A lone cysteine, the only one in the target sequence, lies among aromatic side chains in the site this binder covers. The target is an L,D-TPase catalytic domain-containing protein, and the binder is a 64-residue minibinder that lays two helices across its strands and loops.

Target sequence: MTKYVNDNKIKSPTSFLLTTDLKAKQTYVFEDNKGTWKELYRWPSTIGAPVTPTITGTFHISGRKPSFGTDRYQVKHATRIKDGYYYHSVLYDPSGVRIIDDRLGEALSHGCIRLAPEHAKWIYDNILDGTTVLIH

Starting binder: GEERRREREEMERYLAEALKMRAEARRRYEESGDKSDEARDNFEWSMIMFNFQIEVLRERLAAQ

Computed backbone of the complex, before any changes:
């Protein structure tokens, strides 16, 4: 991923670039280092199932939410990629206390990208709106 | 073929779940008694996500 984003001179209006590699099921955080993207993190991710795939392309972060959910579960630290596609945590019970589905590195969601709790929180806390997201 | 049939059945399962989750999210908000800006915004985020999931699956099923 690092070679790809630098060779293609991917731009972000902030100091960060997010990428998600759908084949590898990995989400990367790159930080600008004097005009070169340096890989800061690489995280296993759950993505959309083949029948309801995660979108591909270039997007820009557009808002965030501490939590939301239903009577069956909630997710934490949601960060909007585009439309109804978000980065967010693994699934918690409705009260947000216990993790009820911690599967990562699989293609089983309705299209959102699931991350470990600390990784979803990192994006929520550190990634400004407008930051480029490349999903490939 | 059998692979297309399995794919269609899996799409239908995902659609049924999305419809159920949307209904539950709407019920949770309407019945909670909490109509604060935060609760309304949580409801909106859920509805945007589920409505989009449902739309995508319906379009894909129609293309089968």
């Amino acid at each position: 991923m690092t070679k790809y984003v630098n060779d293609n001179k991917i731009k972000s209006p902030t100091s960060f670039l997010l990428t998600t590699d759908l084949k590898a099921k990995q989400t990367y955080v790159f930080e600008d280092n004097k005009g070169t993207w340096k890989e800061l993190y690489r995280w296993p991710s759950t993505i959309g199932a083949p029948v309801t795939p995660t979108i591909t392309g270039t997007f820009h972060i557009s808002g965030r939410k501490p939590s939301f959910g239903t009577d069956r579960y909630q997710v934490k630290h949601a960060t909007r990629i585009k439309d109804g596609y978000y980065y967010h945590s693994v699934l918690y019970d409705p009260s947000g206390v216990r993790i009820i589905d911690d599967r990562l590195g699989e293609a089983l969601s309705h299209g959102c990208i699931r991350l470990a709790p600390e990784h979803a929180k990192w994006i929520y806390d550190n990634i400004l709106d407008g930051t480029t997201v490349l999903i490939h | 073929g059998e692979e297309r049939r399995r794919e269609r059945e899996e799409m239908e399962r995902y659609l049924a779940e999305a419809l159920k989750m949307r209904a539950e999210a709407r019920r949770r908000y309407e019945e909670s008694g909490d109509k604060s800006d935060e609760a309304r915004d949580n409801f909106e985020w859920s509805m945007i996500m589920f409505n989009f999931q449902i739309e995508v699956l319906r379009e894909r099923l129609a293309a089968q």

All structures and outcomes here are predictions about the interface, and none has been checked by experiment. Each round makes one or two replacements in the binder, starting from the best design so far.

E38, on the binder's second helix, only grazes the target's K65. What does removing its charge with E38Q do?

Predicted affinity is far lower, and the binder has no reliable placement on the target. A lost attraction to the lysine may contribute, but so faint a contact does not explain so large a drop.

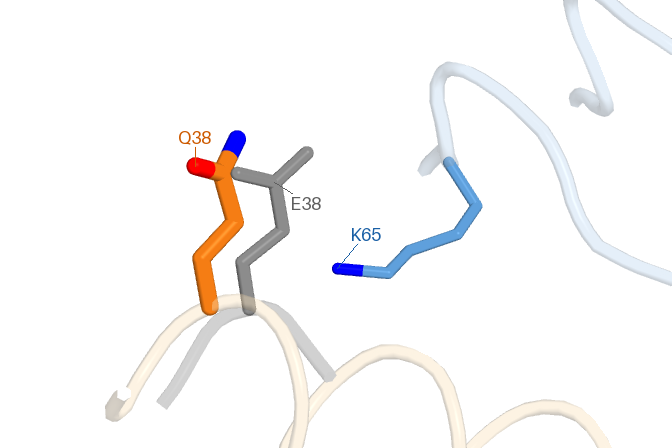
E38Q is shown beside the target's K65, with the old side chain gray, the new one orange and the target blue. Throughout, dashed lines are the polar contacts of just the one model drawn; the text counts only contacts that most of the models share.

On the first helix, E10 and M11 both rest against V51 in a target loop. How do E10Y and M11E fare together?

They are expected to hurt badly, and no dependable pose emerges. A carboxylate at position 11 may be a poor neighbor for valine, though the bulky tyrosine could also be responsible.

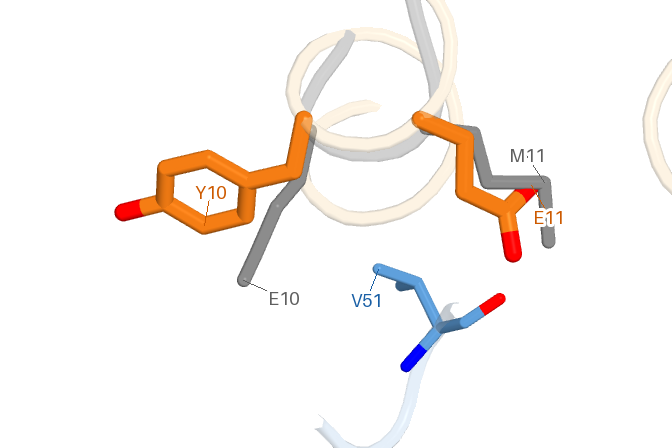
E10Y and M11E are overlaid on the earlier pose near the target's V51.

Further along that helix, A18 brushes the target's H110, while E24 forms a salt bridge with the target's R72. What follows from A18V with E24D?

Predicted affinity is lower. V18 now presses on H110, but D24 hardly reaches the target's D71 and R72. The binder's E17 also loses H110, and its M21 loses R72. Aspartate is one carbon shorter than glutamate and probably cannot span the gap, although the valine may share the blame.

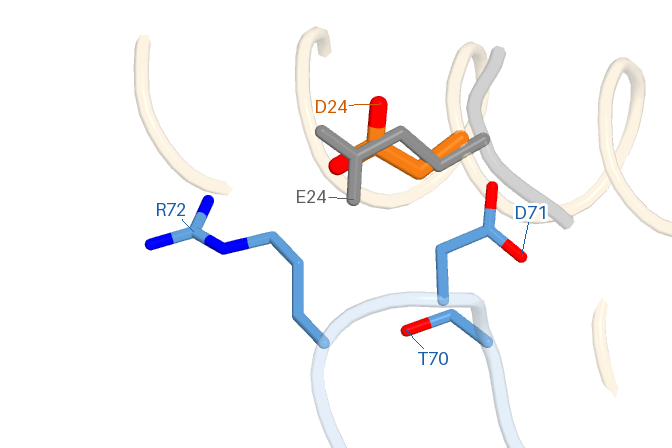
E24D is shown with the target's T70, D71 and R72.

On the second helix, N42 touches the target's K65 and F68, and F52 touches its D83 and Y85. Do N42Q and F52N help or hurt?

The pair is expected to hurt greatly, leaving the binder's position uncertain. The longer glutamine may fit poorly against the target's strand, but its effect cannot be separated from that of the new asparagine.

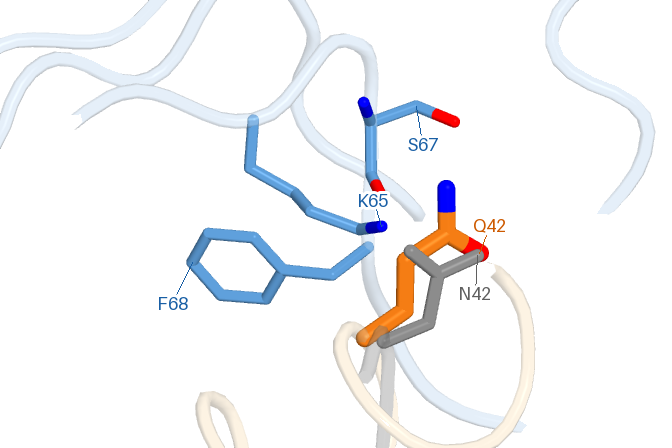
N42Q is overlaid on the earlier pose beside the target's K65, S67 and F68.

E24M replaces the acid paired with the target's R72, and S46K replaces a second-helix serine that just reaches the target's F68 and G69. What is the result?

Predicted affinity falls steeply, with no trustworthy complex to inspect. Methionine cannot form a salt bridge, and lysine brings positive charge toward a surface already carrying K65 and R72. Either could be costly.

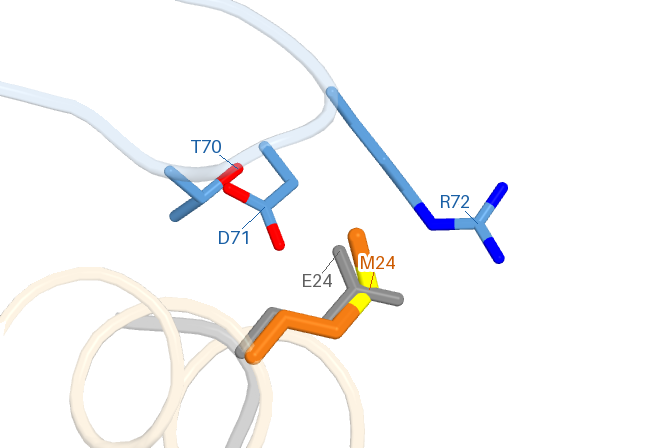
E24M is laid onto the earlier pose near the target's T70, D71 and R72.

Y14, on the first helix, lies against the target's A49, V51, T52 and H110. It hydrogen bonds to the backbone of the target's L108 and, through its own backbone, to H110. What if Y14A is combined with N42D, beside the target's K65 and F68?

Predicted affinity is much lower, and the binder finds no settled position. Alanine removes a ring that spans two target loops, a plausible cause in this design, though the new charge at position 42 may matter too.

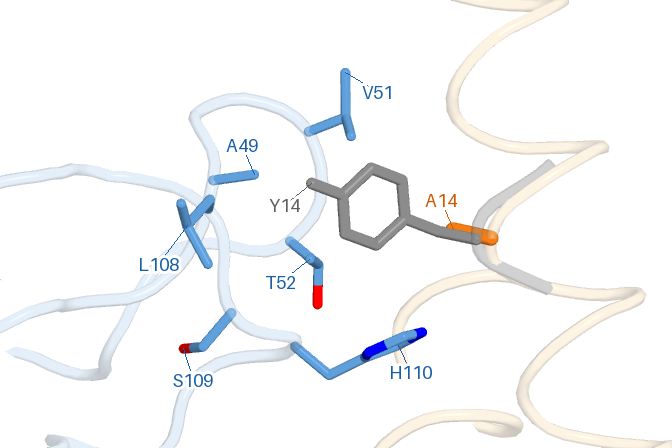
Y14A is overlaid on the earlier pose among the target's A49, V51, T52, L108 and H110.

M11 leans on the target's V51. How does the single replacement M11I do?

Predicted affinity is higher, and this becomes the best design so far. I11 keeps the contact with V51, and the binder's R60 now packs there too. A branched, less flexible hydrophobic side chain probably fits the valine more snugly than methionine does.

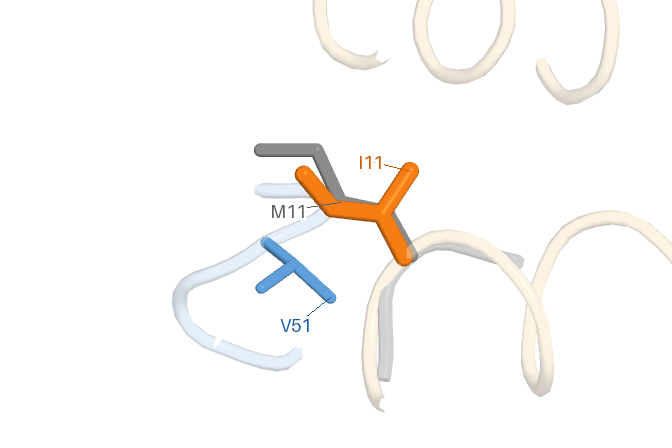
M11I is shown against the target's V51.

On the second helix, I48 contacts the target's D83, while R60 touches the target's V51 and hydrogen bonds to its backbone. With I11 carried forward, what do I48W and R60I bring?

They bring a large fall in predicted affinity and no reliable pose. Tryptophan may be too big for the space beside D83, and an isoleucine side chain cannot donate arginine's hydrogen bond.

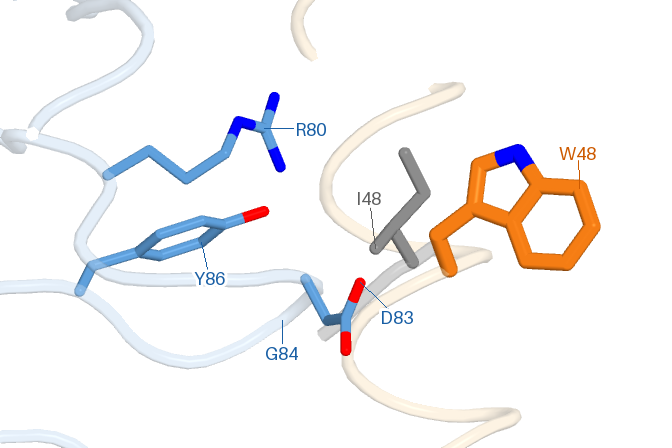
I48W is laid onto the earlier pose near the target's R80, D83, G84 and Y86.

The binder's M49 reaches from the second helix to the target's F68, Y86 and the cysteine, C112. Its L57 rests on the target's T52. How do M49F and L57V compare?

They are expected to hurt severely, and the new contacts are too uncertain to read. A rigid ring may not fit where methionine can bend, while valine is shorter than leucine and less favorable in a helix.

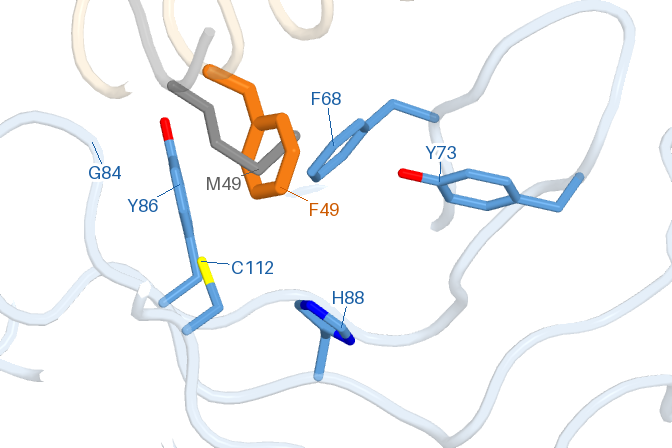
M49F is shown among the target's F68, Y73, Y86, H88 and C112.

E7, early in the first helix, skims the target's V51, and Y14 spans the loops carrying V51 and H110. What happens with E7Y and Y14R?

Predicted affinity drops far, and no credible arrangement appears. Arginine is long but may be a poor substitute for an aromatic ring here. The effect of E7Y alone is unknown.

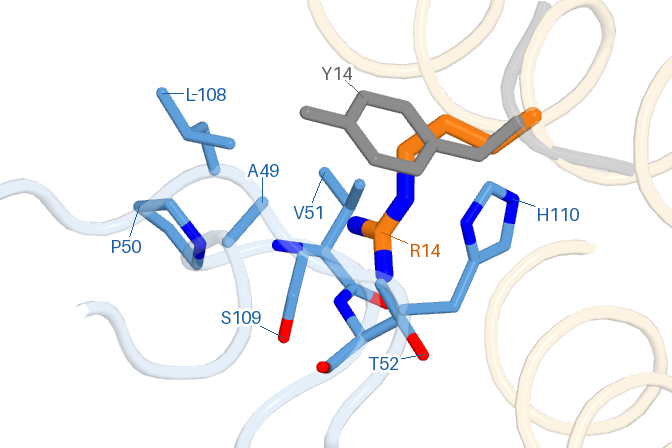
Y14R is overlaid on the earlier pose near the target's A49, V51, T52, L108 and H110.

What about Y14N alone, which puts a small amide in place of the ring between those target loops?

Predicted affinity is far lower, and the binder cannot be placed with confidence. Since nothing else changes, this design appears to depend on the tyrosine's packing and its reach to the target's L108.

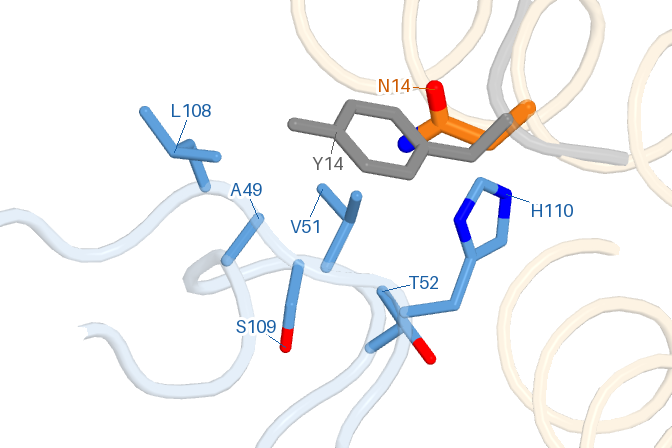
Y14N is laid onto the earlier pose among the target's A49, V51, T52, L108 and H110.

Y14 and E17, a helical turn apart, both touch the target's H110. How do Y14H and E17Y perform?

They are expected to hurt a great deal, with no convincing pose. Histidine's smaller, more polar ring may not cover what tyrosine does, and a ring at position 17 could crowd H110.

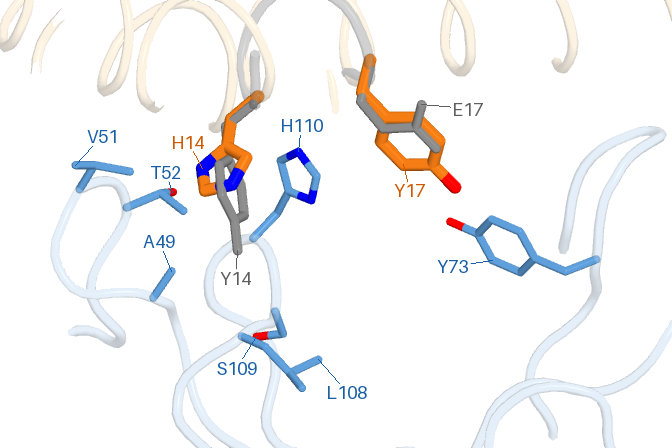
Y14H and E17Y are overlaid on the earlier pose near the target's V51, Y73, L108 and H110.

R27, on the first helix, has no lasting contact with the target, and D41, on the second, forms a salt bridge with the target's K65. What comes of R27E with D41S?

The pair is expected to help, and both replacements join the best design so far. S41 hydrogen bonds to K65, while E27 still has no steady partner on the target. The contacts do not readily explain the gain. The charge reversal might act within the binder or at long range, but neither replacement is tested alone.

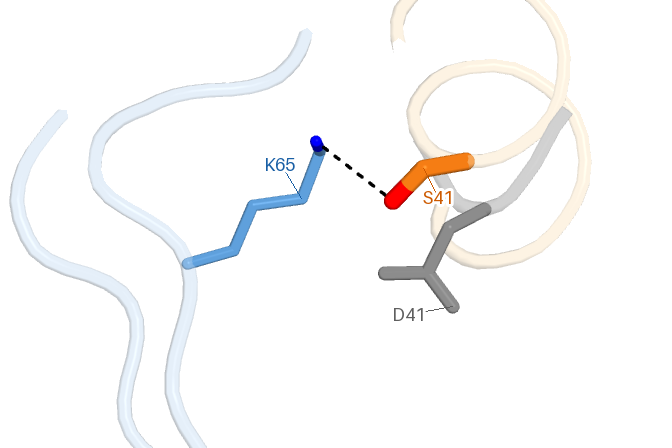
D41S is shown beside the target's K65.

S46 scarcely meets the target's F68 and G69, and F52 now lies against the target's D83. What do S46L and F52G do together?

Predicted affinity is higher, and both are carried forward. L46 packs against the target's F68, G69 and T70. G52 makes no steady contact, and the binder's K20 stops packing against the like-charged R72 of the target. Leucine plausibly fills space that serine leaves open, without the charge of the lysine tried earlier, though the gain belongs to the pair.

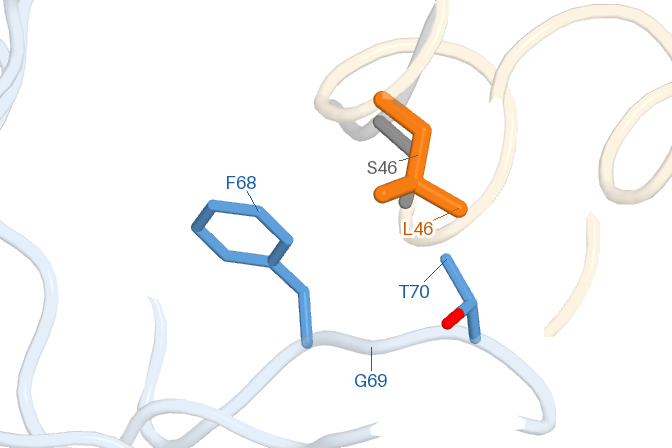
S46L is shown with the target's F68, G69 and T70.

R28, on the first helix, now rests on the target's D71 and forms a salt bridge with it. What is the effect of R28K?

Predicted affinity is about the same, so R28 stays. Lysine keeps both the packing and the salt bridge, suggesting that either long, positive side chain serves.

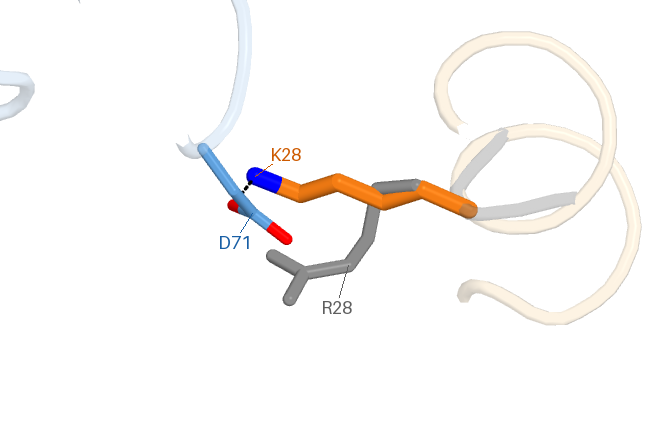
R28K is shown next to the target's D71.

Y14 still touches the target's A49, V51, T52 and H110 and bonds to the backbone of its L108. How does Y14N fare in the present design?

This time predicted affinity is essentially unchanged, and Y14 is retained. N14 touches only V51, the binder's E17 loses H110, and its M21 loses the target's T70 and Y73. These losses do not explain the tolerance. Perhaps the replacements adopted since the earlier Y14N round support the interface enough to make the tyrosine less critical.

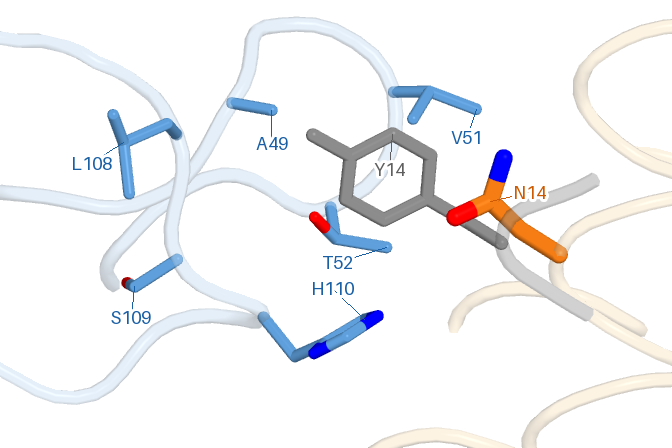
Y14N is shown among the target's A49, V51, T52, L108 and H110.

E7 only brushes the target's V51, and A18 only brushes its H110. What follows from E7A with A18Y?

Predicted affinity is much lower, and neither is kept. A7 has no steady contact, while Y18 packs against H110 and hydrogen bonds to it. The binder's I48 gains the target's G84, and its Q53 bonds to the H110 backbone. However, Y14 loses the target's A49 and its hydrogen bonds to L108 and H110. The new ring may disturb the fit around H110, but since Y14N is tolerated in this design, the lost Y14 contacts are unlikely to be the whole reason.

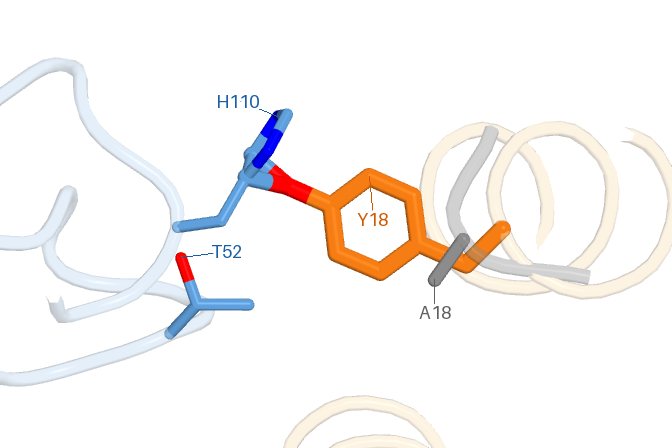
A18Y is shown with the target's T52 and H110.

The best design overall carries M11I, R27E, D41S, S46L and F52G. Its interface is confidently modelled, and its predicted affinity is far higher than that of the start.

Final binder: GEERRREREEIERYLAEALKMRAEARERYEESGDKSDEARSNFEWLMIMFNGQIEVLRERLAAQ

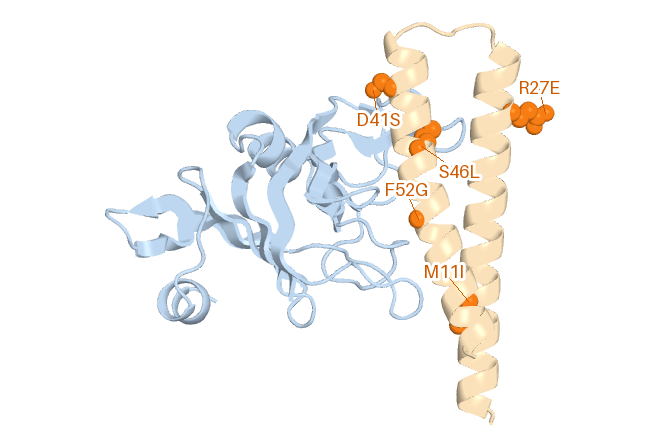
The final complex shows the target in pale blue and the binder in pale orange, with side chains that differ from the start as orange spheres.

The predictions favor a binder that covers the target's F68 and Y86 with hydrophobic side chains from its second helix. W45, never varied, spreads across the target's strands, flexible M49 reaches C112, and L46 covers the stretch from F68 to T70. A ring at binder position 52 is dispensable, at least alongside L46. On the first helix, the predictions favor isoleucine at 11 against the target's V51 and tyrosine at 14 between the V51 and H110 loops, although the improved design tolerates asparagine there.

Around this core, the favored design has glutamates at 24 and 38 facing the target's R72 and K65, a serine at 41 bonding to K65, a positive side chain at 28 for the target's D71, and an arginine at 60 bonding to the target's loop backbone. The predictions argue against neutralizing E38. With less certainty, because these replacements come in pairs, they also disfavor extra bulk at binder positions 18, 48 and 49, charge at 11 or 46, a shorter or neutral residue at 24, and glutamine or aspartate at 42.